Mutating a two-helix minibinder against a Prevotella TM2 domain protein

Target, a TM2 domain protein from Prevotella: MDAQSIDQLMMLNGNKLPMEALQEVRNMLEGMDAQTARIRFAVMKDPLIALILSIFAGTLGVDRIYVGDIGLGVLKLITCGGFFIWYLYDLFVIMDKAREKNYWLLKTGVDC

Starting binder, 64 residues: PKFFKKFFRKIKKMIEFIKENFKEMVELIDLYKNGKISEKEIYSKLLKLLFKAIKEHFEIFLDD

Predicted structure:
Amino acid sequence: MDAQSIDQLMMLNGNKLPMEALQEVRNMLEGMDAQTARIRFAVMKDPLIALILSIFAGTLGVDRIYVGDIGLGVLKLITCGGFFIWYLYDLFVIMDKAREKNYWLLKTGVDC
Amino acid sequence: PKFFKKFFRKIKKMIEFIKENFKEMVELIDLYKNGKISEKEIYSKLLKLLFKAIKEHFEIFLDD
């Protein structure tokens, strides 16, 4: 991809990625086809939406399911939000978990 | 057993809280995705809702 297209994607989607990984992501995009890059960015999870889900439905594990942690989401549901403690913990970390998942999606091409 | 009965009662109360606030949650998501609200404004709204949500979830957790 050219530098102008990379700048546009990073400007629109940089907040969905870990801040410490942004330069690595730019380097990956230089070697990536434009259509592939746009598809991977289009399927990224939004950290703020994950936070909204965590606030309203976090004890049911919906926030964890949204970010792709389906097993943990089910475990969180079974434990009623981990006896409230897990619910509180995720309020602080779910956005960063979403960014980590997005980074691995971009790097590997698989949402897992 | 009493454990499963209590567990399902708590799940039911949590679902009721979600239903009561579902419209507000969807409206926030829609406003954010359409770019009609800044990240600063959405964090301000979420802070207010956060205290409501924490209180309700804590009360459900303590419920016998």

The site was a largely hydrophobic, mostly helical surface. It included the target's Leu48, Ile49, Ile52, Ile55, Phe56, Thr59, Leu60, Tyr87, Leu88 and Leu91, along with Asp46, Cys80, Phe83 and Phe84 in loops. The binder laid both of its helices across this surface. All structures and changes in binding described here were predicted by a computational model, not observed in an experiment. Each variant was made from the running best, initially the starting binder, and compared with it.

The first variant combined I11G, M14N and I54R, and was computed to be strongly unfavorable. No reliable binding pose emerged. In the first helix, Ile11 had grazed the target and Met14 had packed against its Thr59, Leu60 and Cys80. In the second, Ile54 had rested on the target's Leu88 and Leu91. Placing a charge beside leucines could be costly, as could putting flexible glycine in a helix, but these effects could not be separated.

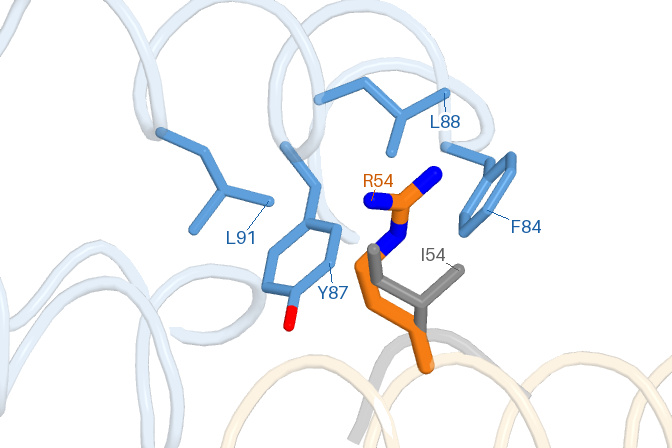
I54R, with the variant laid onto the earlier pose, showing the old side chain in gray, the new in orange, and target Phe84, Tyr87, Leu88 and Leu91 in blue. Throughout, dashed lines are the polar contacts of just the one model drawn; the description keeps to bonds found in a majority of the models.

I11M on its own was computed to be neutral. The longer methionine packed against the target's Cys80, which isoleucine had only brushed. Elsewhere, binder Phe17 left target Phe56 and binder Glu39 lost its hydrogen bond to target Asn15, perhaps offsetting the gain. The starting binder remained the running best.

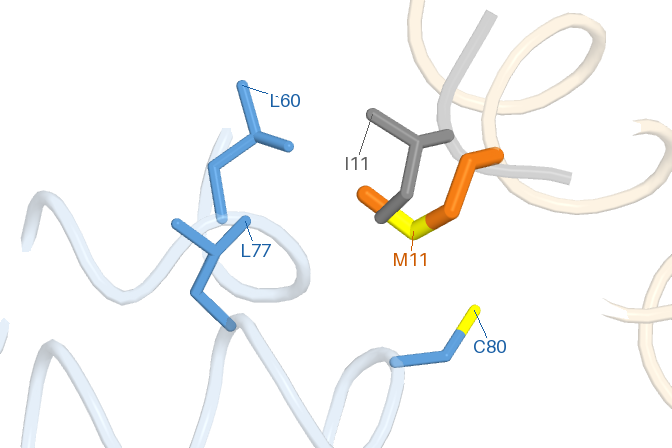
I11M near target Leu60, Leu77 and Cys80.

E39D, in the second helix, also had essentially no computed effect and was not kept. Aspartate retained the charge but, being one carbon shorter, lost the hydrogen bond to the target's Asn15. Binder Leu46 meanwhile gained contact with target Leu48. The bond to Asn15 appeared dispensable.

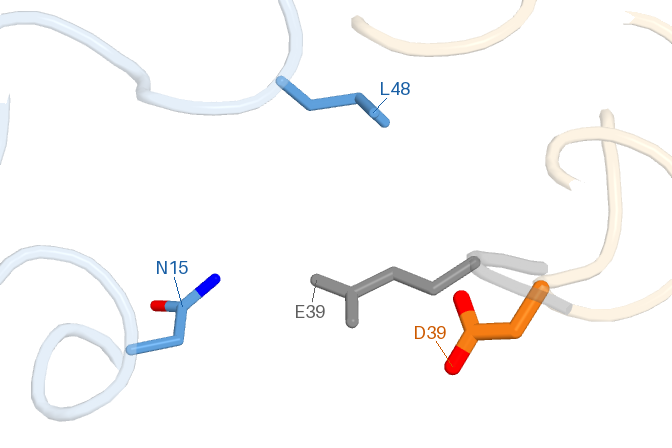
E39D with target Asn15 and Leu48.

Together, M14H, S44K and L49F were computed to be favorable, and this variant became the running best. His14 kept methionine's packing on the target's Thr59 and Leu60, gave up Cys80, and added a hydrogen bond to Thr59. Phe49 lay against target Phe56, as leucine had, while neither residue at binder position 44 made steady contact. Binder His57, originally bonded to Thr59, now bonded to the target's Tyr87. A polar partner for each of these hydroxyl-bearing residues was a plausible benefit, although no mutation could be credited alone.

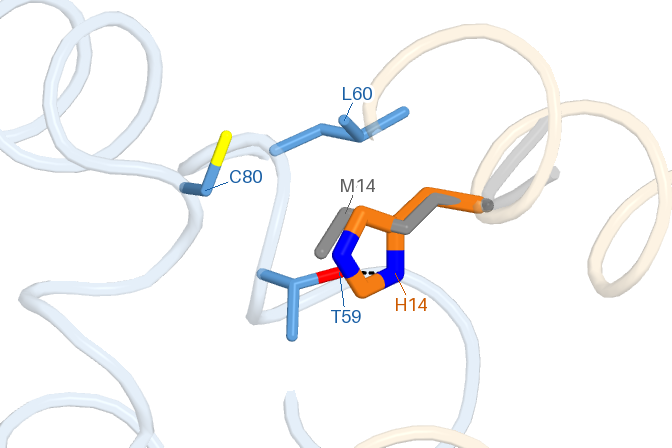
M14H beside target Thr59, Leu60 and Cys80.

The pair K33Y and H57Q was computed to be unfavorable and was discarded. Tyr33 packed on the target's Ile49 just as lysine had. Gln57 still lay among target Thr59, Phe84 and Tyr87, but its hydrogen bond went to Thr59 instead of Tyr87. A flexible amide may have suited these aromatic neighbors less well than the histidine ring, though Tyr33 could also have contributed.

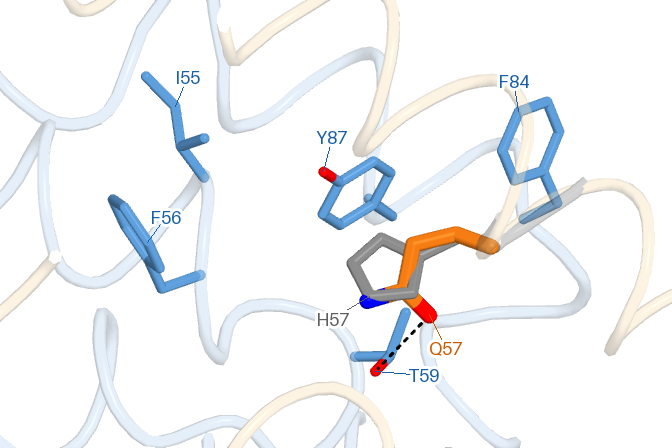
H57Q among target Ile55, Phe56, Thr59, Phe84 and Tyr87.

Combining L28V, H57Q and F61W was likewise computed to be unfavorable. The smaller Val28 still reached the target's Ile52, and Gln57 again traded Tyr87 for Thr59 as its bonding partner. Trp61 kept the packing on target Phe83 and Phe84 and added a hydrogen bond to the Phe83 backbone, while binder Phe17 lost target Phe56. The extra bond did not rescue the variant, and suspicion fell on the recurring H57Q.

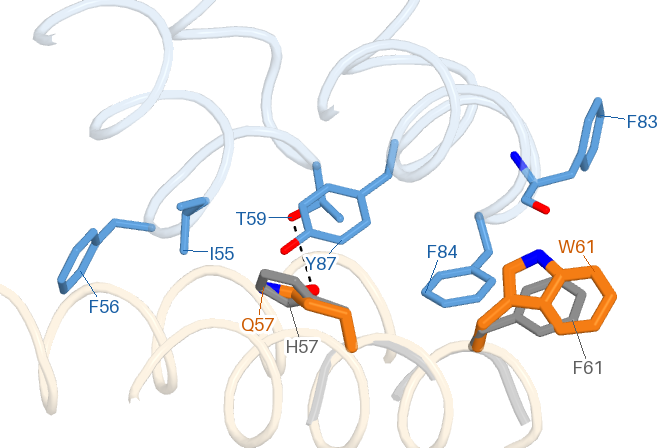
H57Q and F61W with target Thr59, Phe83, Phe84 and Tyr87.

F58W was computed to make little difference, so Phe58 stayed. Both rings packed against the target's Phe84 from the binder's second helix, and the larger indole found no additional partner.

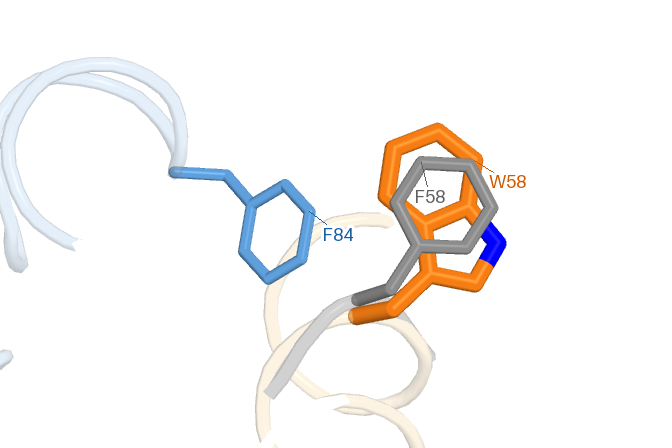
F58W against target Phe84.

The variant carrying K10Q, F17Q and I54Y was computed to be strongly unfavorable, and the model could not place it with confidence. Lys10 had scarcely reached the target's Cys80, but Phe17 had packed on target Phe56 and Ile54 on target Leu88 and Leu91. Removing one aromatic contact while bringing a bulky, hydroxyl-bearing ring to the leucines might have weakened both helices' hold at once.

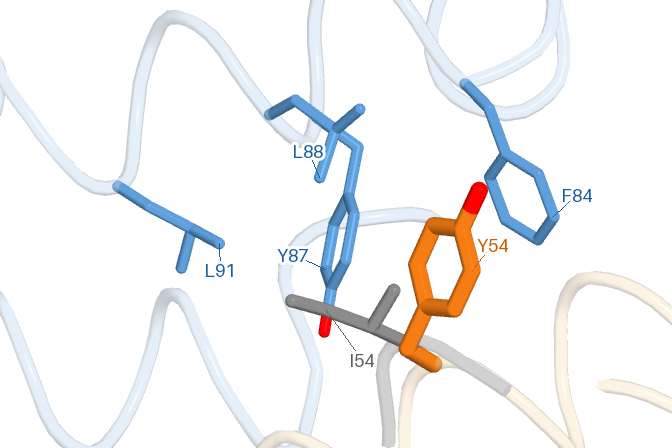
I54Y with target Phe84, Tyr87, Leu88 and Leu91.

Made alone, F17E was computed to be unfavorable. Glutamate made no steady target contact where phenylalanine had packed on the target's Phe56. The second helix gained contacts with target Leu51 and Phe84, but binder Ala53 lost target Ile55. A carboxylate was presumably a poor substitute for a ring beside this hydrophobic residue, and Phe17 was retained.

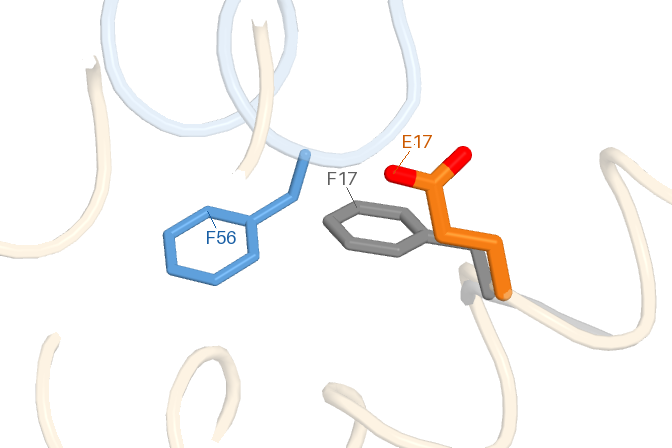
F17E beside target Phe56.

For I54V, the computed effect was neutral. The shorter valine no longer packed on the target's Leu88 and Leu91 and touched Phe84 instead. Position 54 thus seemed able to change partners while remaining nonpolar, but the running best kept isoleucine.

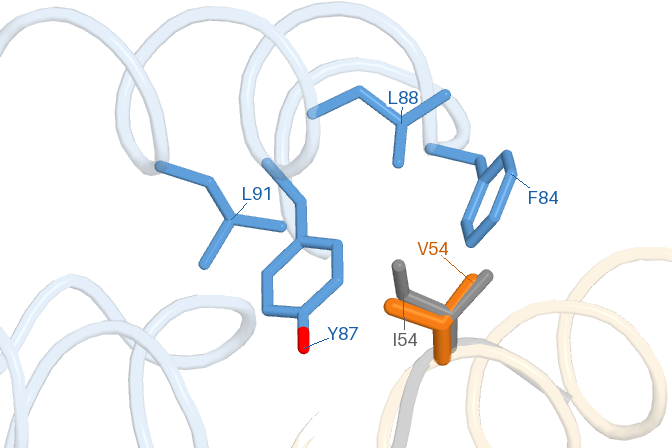
I54V near target Phe84, Tyr87, Leu88 and Leu91.

K10Q, L46V and F61I in combination were computed to be strongly unfavorable. Gln10 remained at the fringe of the target's Cys80. Val46 kept target Ile52 and Ile55 and added Leu51, and Ile61 still met target Phe83 and Phe84. However, the unmutated binder His57 lost both its packing on Phe84 and its hydrogen bond to Tyr87. Two new beta-branched residues, which favor helices less than leucine does, may have unsettled the second helix, or the ring at position 61 may have been missed.

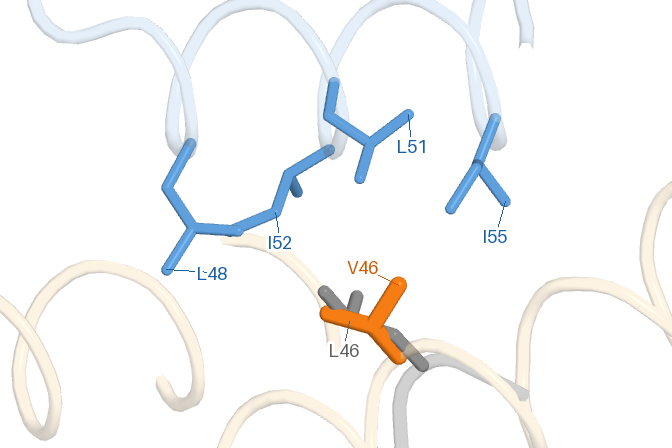
L46V among target Leu48, Leu51, Ile52 and Ile55.

F49L with I54F was computed to be neutral and was not carried forward. The restored Leu49 still packed on the target's Phe56, while Phe54 kept target Leu88 and exchanged Leu91 for Phe84. A ring could apparently fit at position 54, and one seemed unnecessary at 49, unless the two effects had canceled.

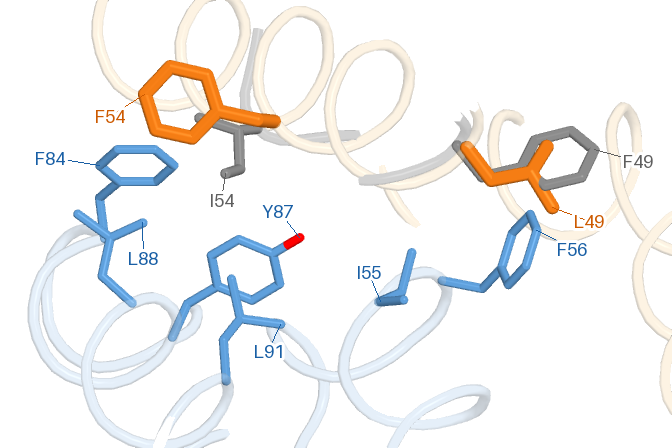
I54F and F49L with target Phe56, Phe84, Leu88 and Leu91.

The set F7H, F49M and F51Y was computed to leave binding about the same, and was set aside. Phe7 had packed on the target's Ile78 and Cys80; His7 packed on Thr79 and Cys80 and hydrogen-bonded to the Ile78 backbone. Met49 maintained contact with target Phe56, and binder position 51 had no steady partner before or after. The new polar contact may simply have replaced the lost hydrophobic one.

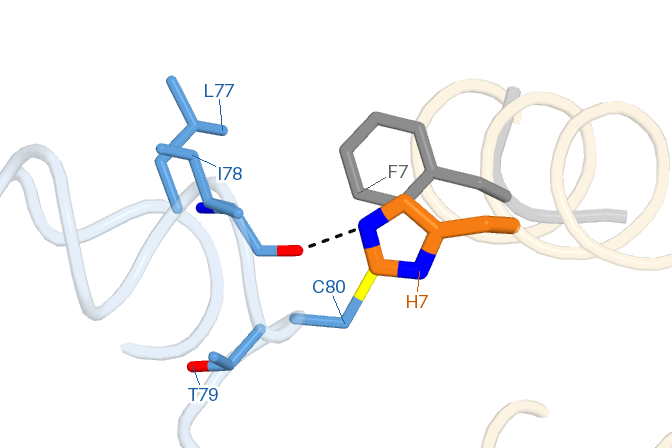
F7H near target Leu77, Ile78, Thr79 and Cys80.

I18Y, in the first helix, was computed to be unfavorable, so Ile18 stayed. Tyrosine touched the same target residues, Ala57 and Leu60, but other contacts shifted. Binder His14, Phe17 and Ala53 lost their packing on target Leu60, Phe56 and Ile55, respectively, despite gains at binder Ile15 and Ile54. The large ring probably fitted poorly in a space suited to isoleucine.

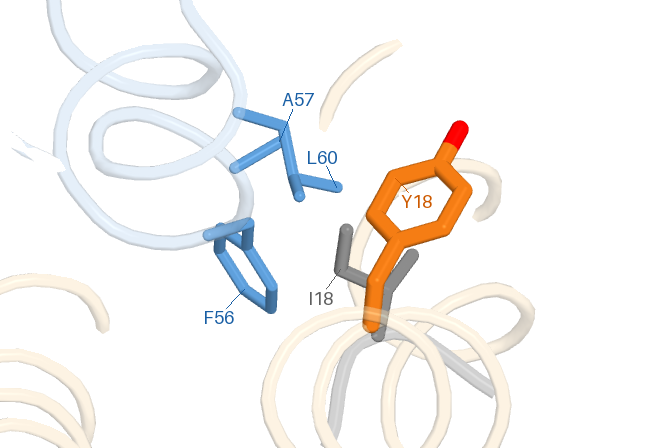
I18Y against target Phe56, Ala57 and Leu60.

The computed result for F58Y was neutral, and it was not adopted. Tyrosine packed on the target's Phe84 without forming a new hydrogen bond. All three aromatic residues tried here appeared to serve about equally well.

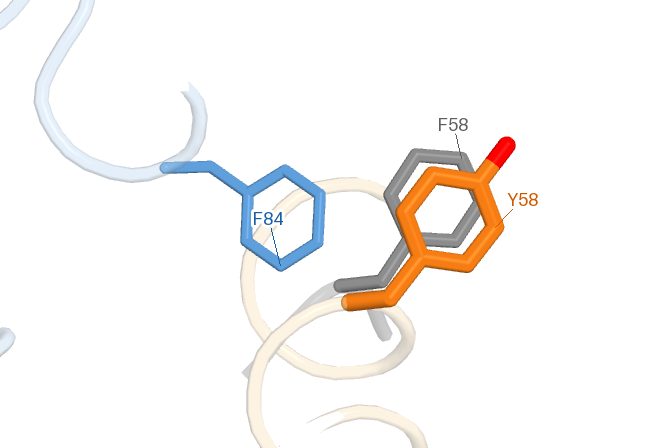
F58Y against target Phe84.

Y32V was computed to be favorable and joined the running best. Tyr32, in the first helix, had hydrogen-bonded to the target's Asp46 and packed on Asp46, Leu48 and Ile49. Valine gave up Asp46 and kept the two aliphatic partners. New contacts appeared between binder Leu28 and target Phe56, binder Ile29 and target Ile49, and binder Glu39 and target Leu48. The smaller side chain may have let the helices settle more closely, outweighing the lost hydrogen bond.

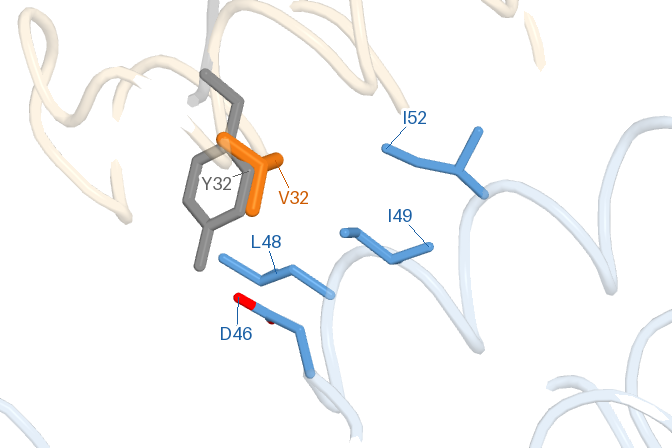
Y32V with target Asp46, Leu48, Ile49 and Ile52.

P1S together with L28F was computed to be favorable, and both were carried forward. The binder's terminal residue made no steady contact as either proline or serine. Phe28 packed on the target's Ile52 but lacked leucine's contact with Phe56. Binder Val32 also lost target Ile49, and binder Glu39 and Tyr43 lost target Leu48. These contacts did not explain the gain. The ring might have covered Ile52 better or stabilized the binder, but neither mutation was tested alone.

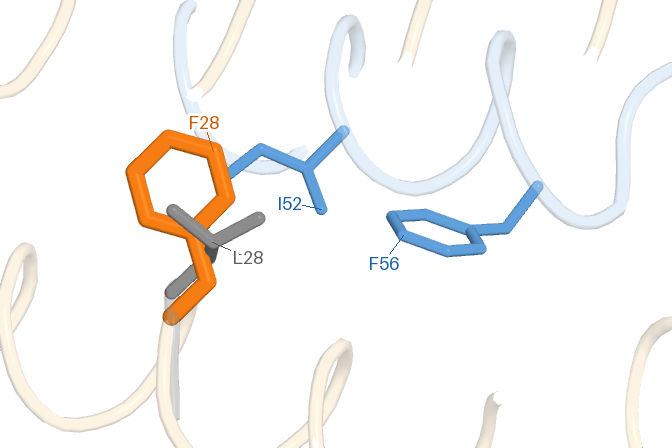
L28F beside target Ile52 and Phe56.

H14Q, L50I and H57Q were jointly computed to be unfavorable and were dropped. Gln14 preserved histidine's hydrogen bond to the target's Thr59 and its packing on Thr59 and Leu60. Ile50 kept target Ile55 but lost Leu91. Gln57 retained its packing partners, yet lost the bond to target Tyr87 without replacing it. Every variant containing H57Q had fared worse, which suggested a preference for histidine, although other mutations always accompanied it.

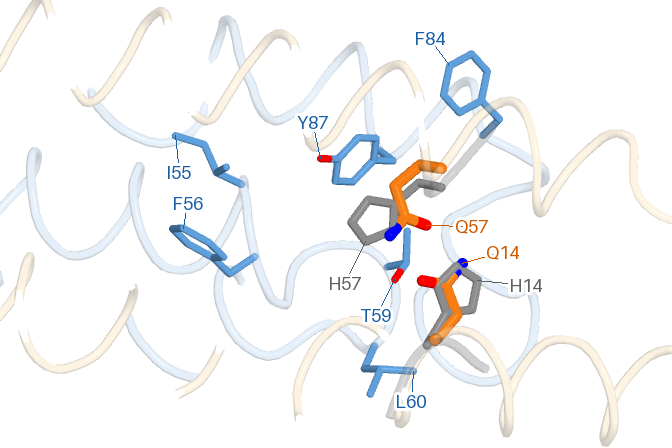
H57Q and H14Q with target Thr59, Leu60, Phe84 and Tyr87.

I11M paired with V32Y was computed to be strongly unfavorable. Met11 packed on the target's Leu60 and Leu77 in place of Cys80. Tyr32 recovered its hydrogen bond to target Asp46 and its packing on Asp46 and Ile49, while binder Ile29 lost target Ile49 and binder Leu46 lost target Leu51. Since I11M had been neutral earlier and Y32V favorable, the returning tyrosine was the likelier cause, though methionine could have behaved differently in this background.

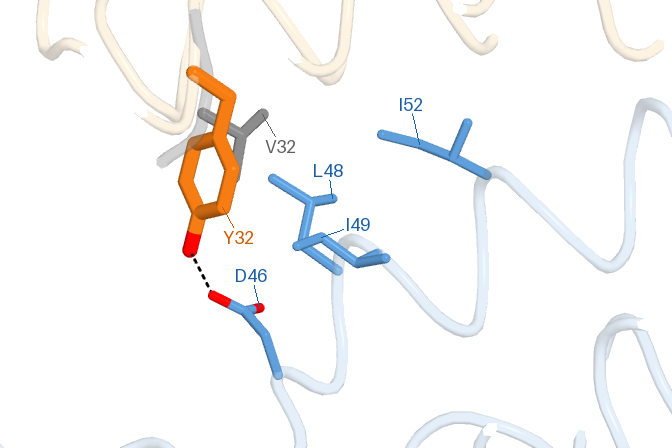
V32Y with target Asp46, Leu48, Ile49 and Ile52.

The best design overall therefore carried P1S, M14H, L28F, Y32V, S44K and L49F. It was computed to be far more favorable than the starting binder, and its interface was predicted with confidence.

Final binder: SKFFKKFFRKIKKHIEFIKENFKEMVEFIDLVKNGKISEKEIYKKLLKFLFKAIKEHFEIFLDD

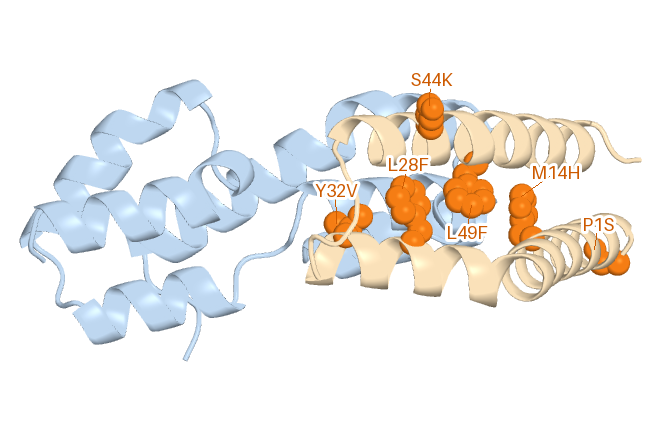
The whole final complex, with the target in pale blue, the binder in pale orange, and side chains that differ from the start as orange spheres.

For this target, the predictions favored a broad hydrophobic face with well-placed polar groups. On the binder's first helix, this meant a ring at 17 against target Phe56, a compact aliphatic residue at 18 against Ala57 and Leu60, and a small nonpolar residue at 32 against Leu48. Phe28 against target Ile52 and His14 bonded to target Thr59 both belonged to favorable combinations. On the second helix, the best design used leucines at 46 and 50 to cover target Leu48, Leu51, Ile55 and Leu91, with His57 bonded to target Tyr87 and Phe61 against target Phe83 and Phe84. Binder positions 49 and 54 appeared to accept several hydrophobic side chains, and 58 accepted each aromatic one tried.

The predictions disfavored glutamate at binder position 17 and tyrosine at 18 or 32. With less certainty, because the mutations came in groups, they also disfavored glutamine at 57, arginine or tyrosine at 54, and the pairing of Val46 with Ile61. Hydrogen bonds to the target's Asn15, Asp46 or loop backbone brought no evident predicted advantage, and preserving the hydrophobic fit appeared to matter more.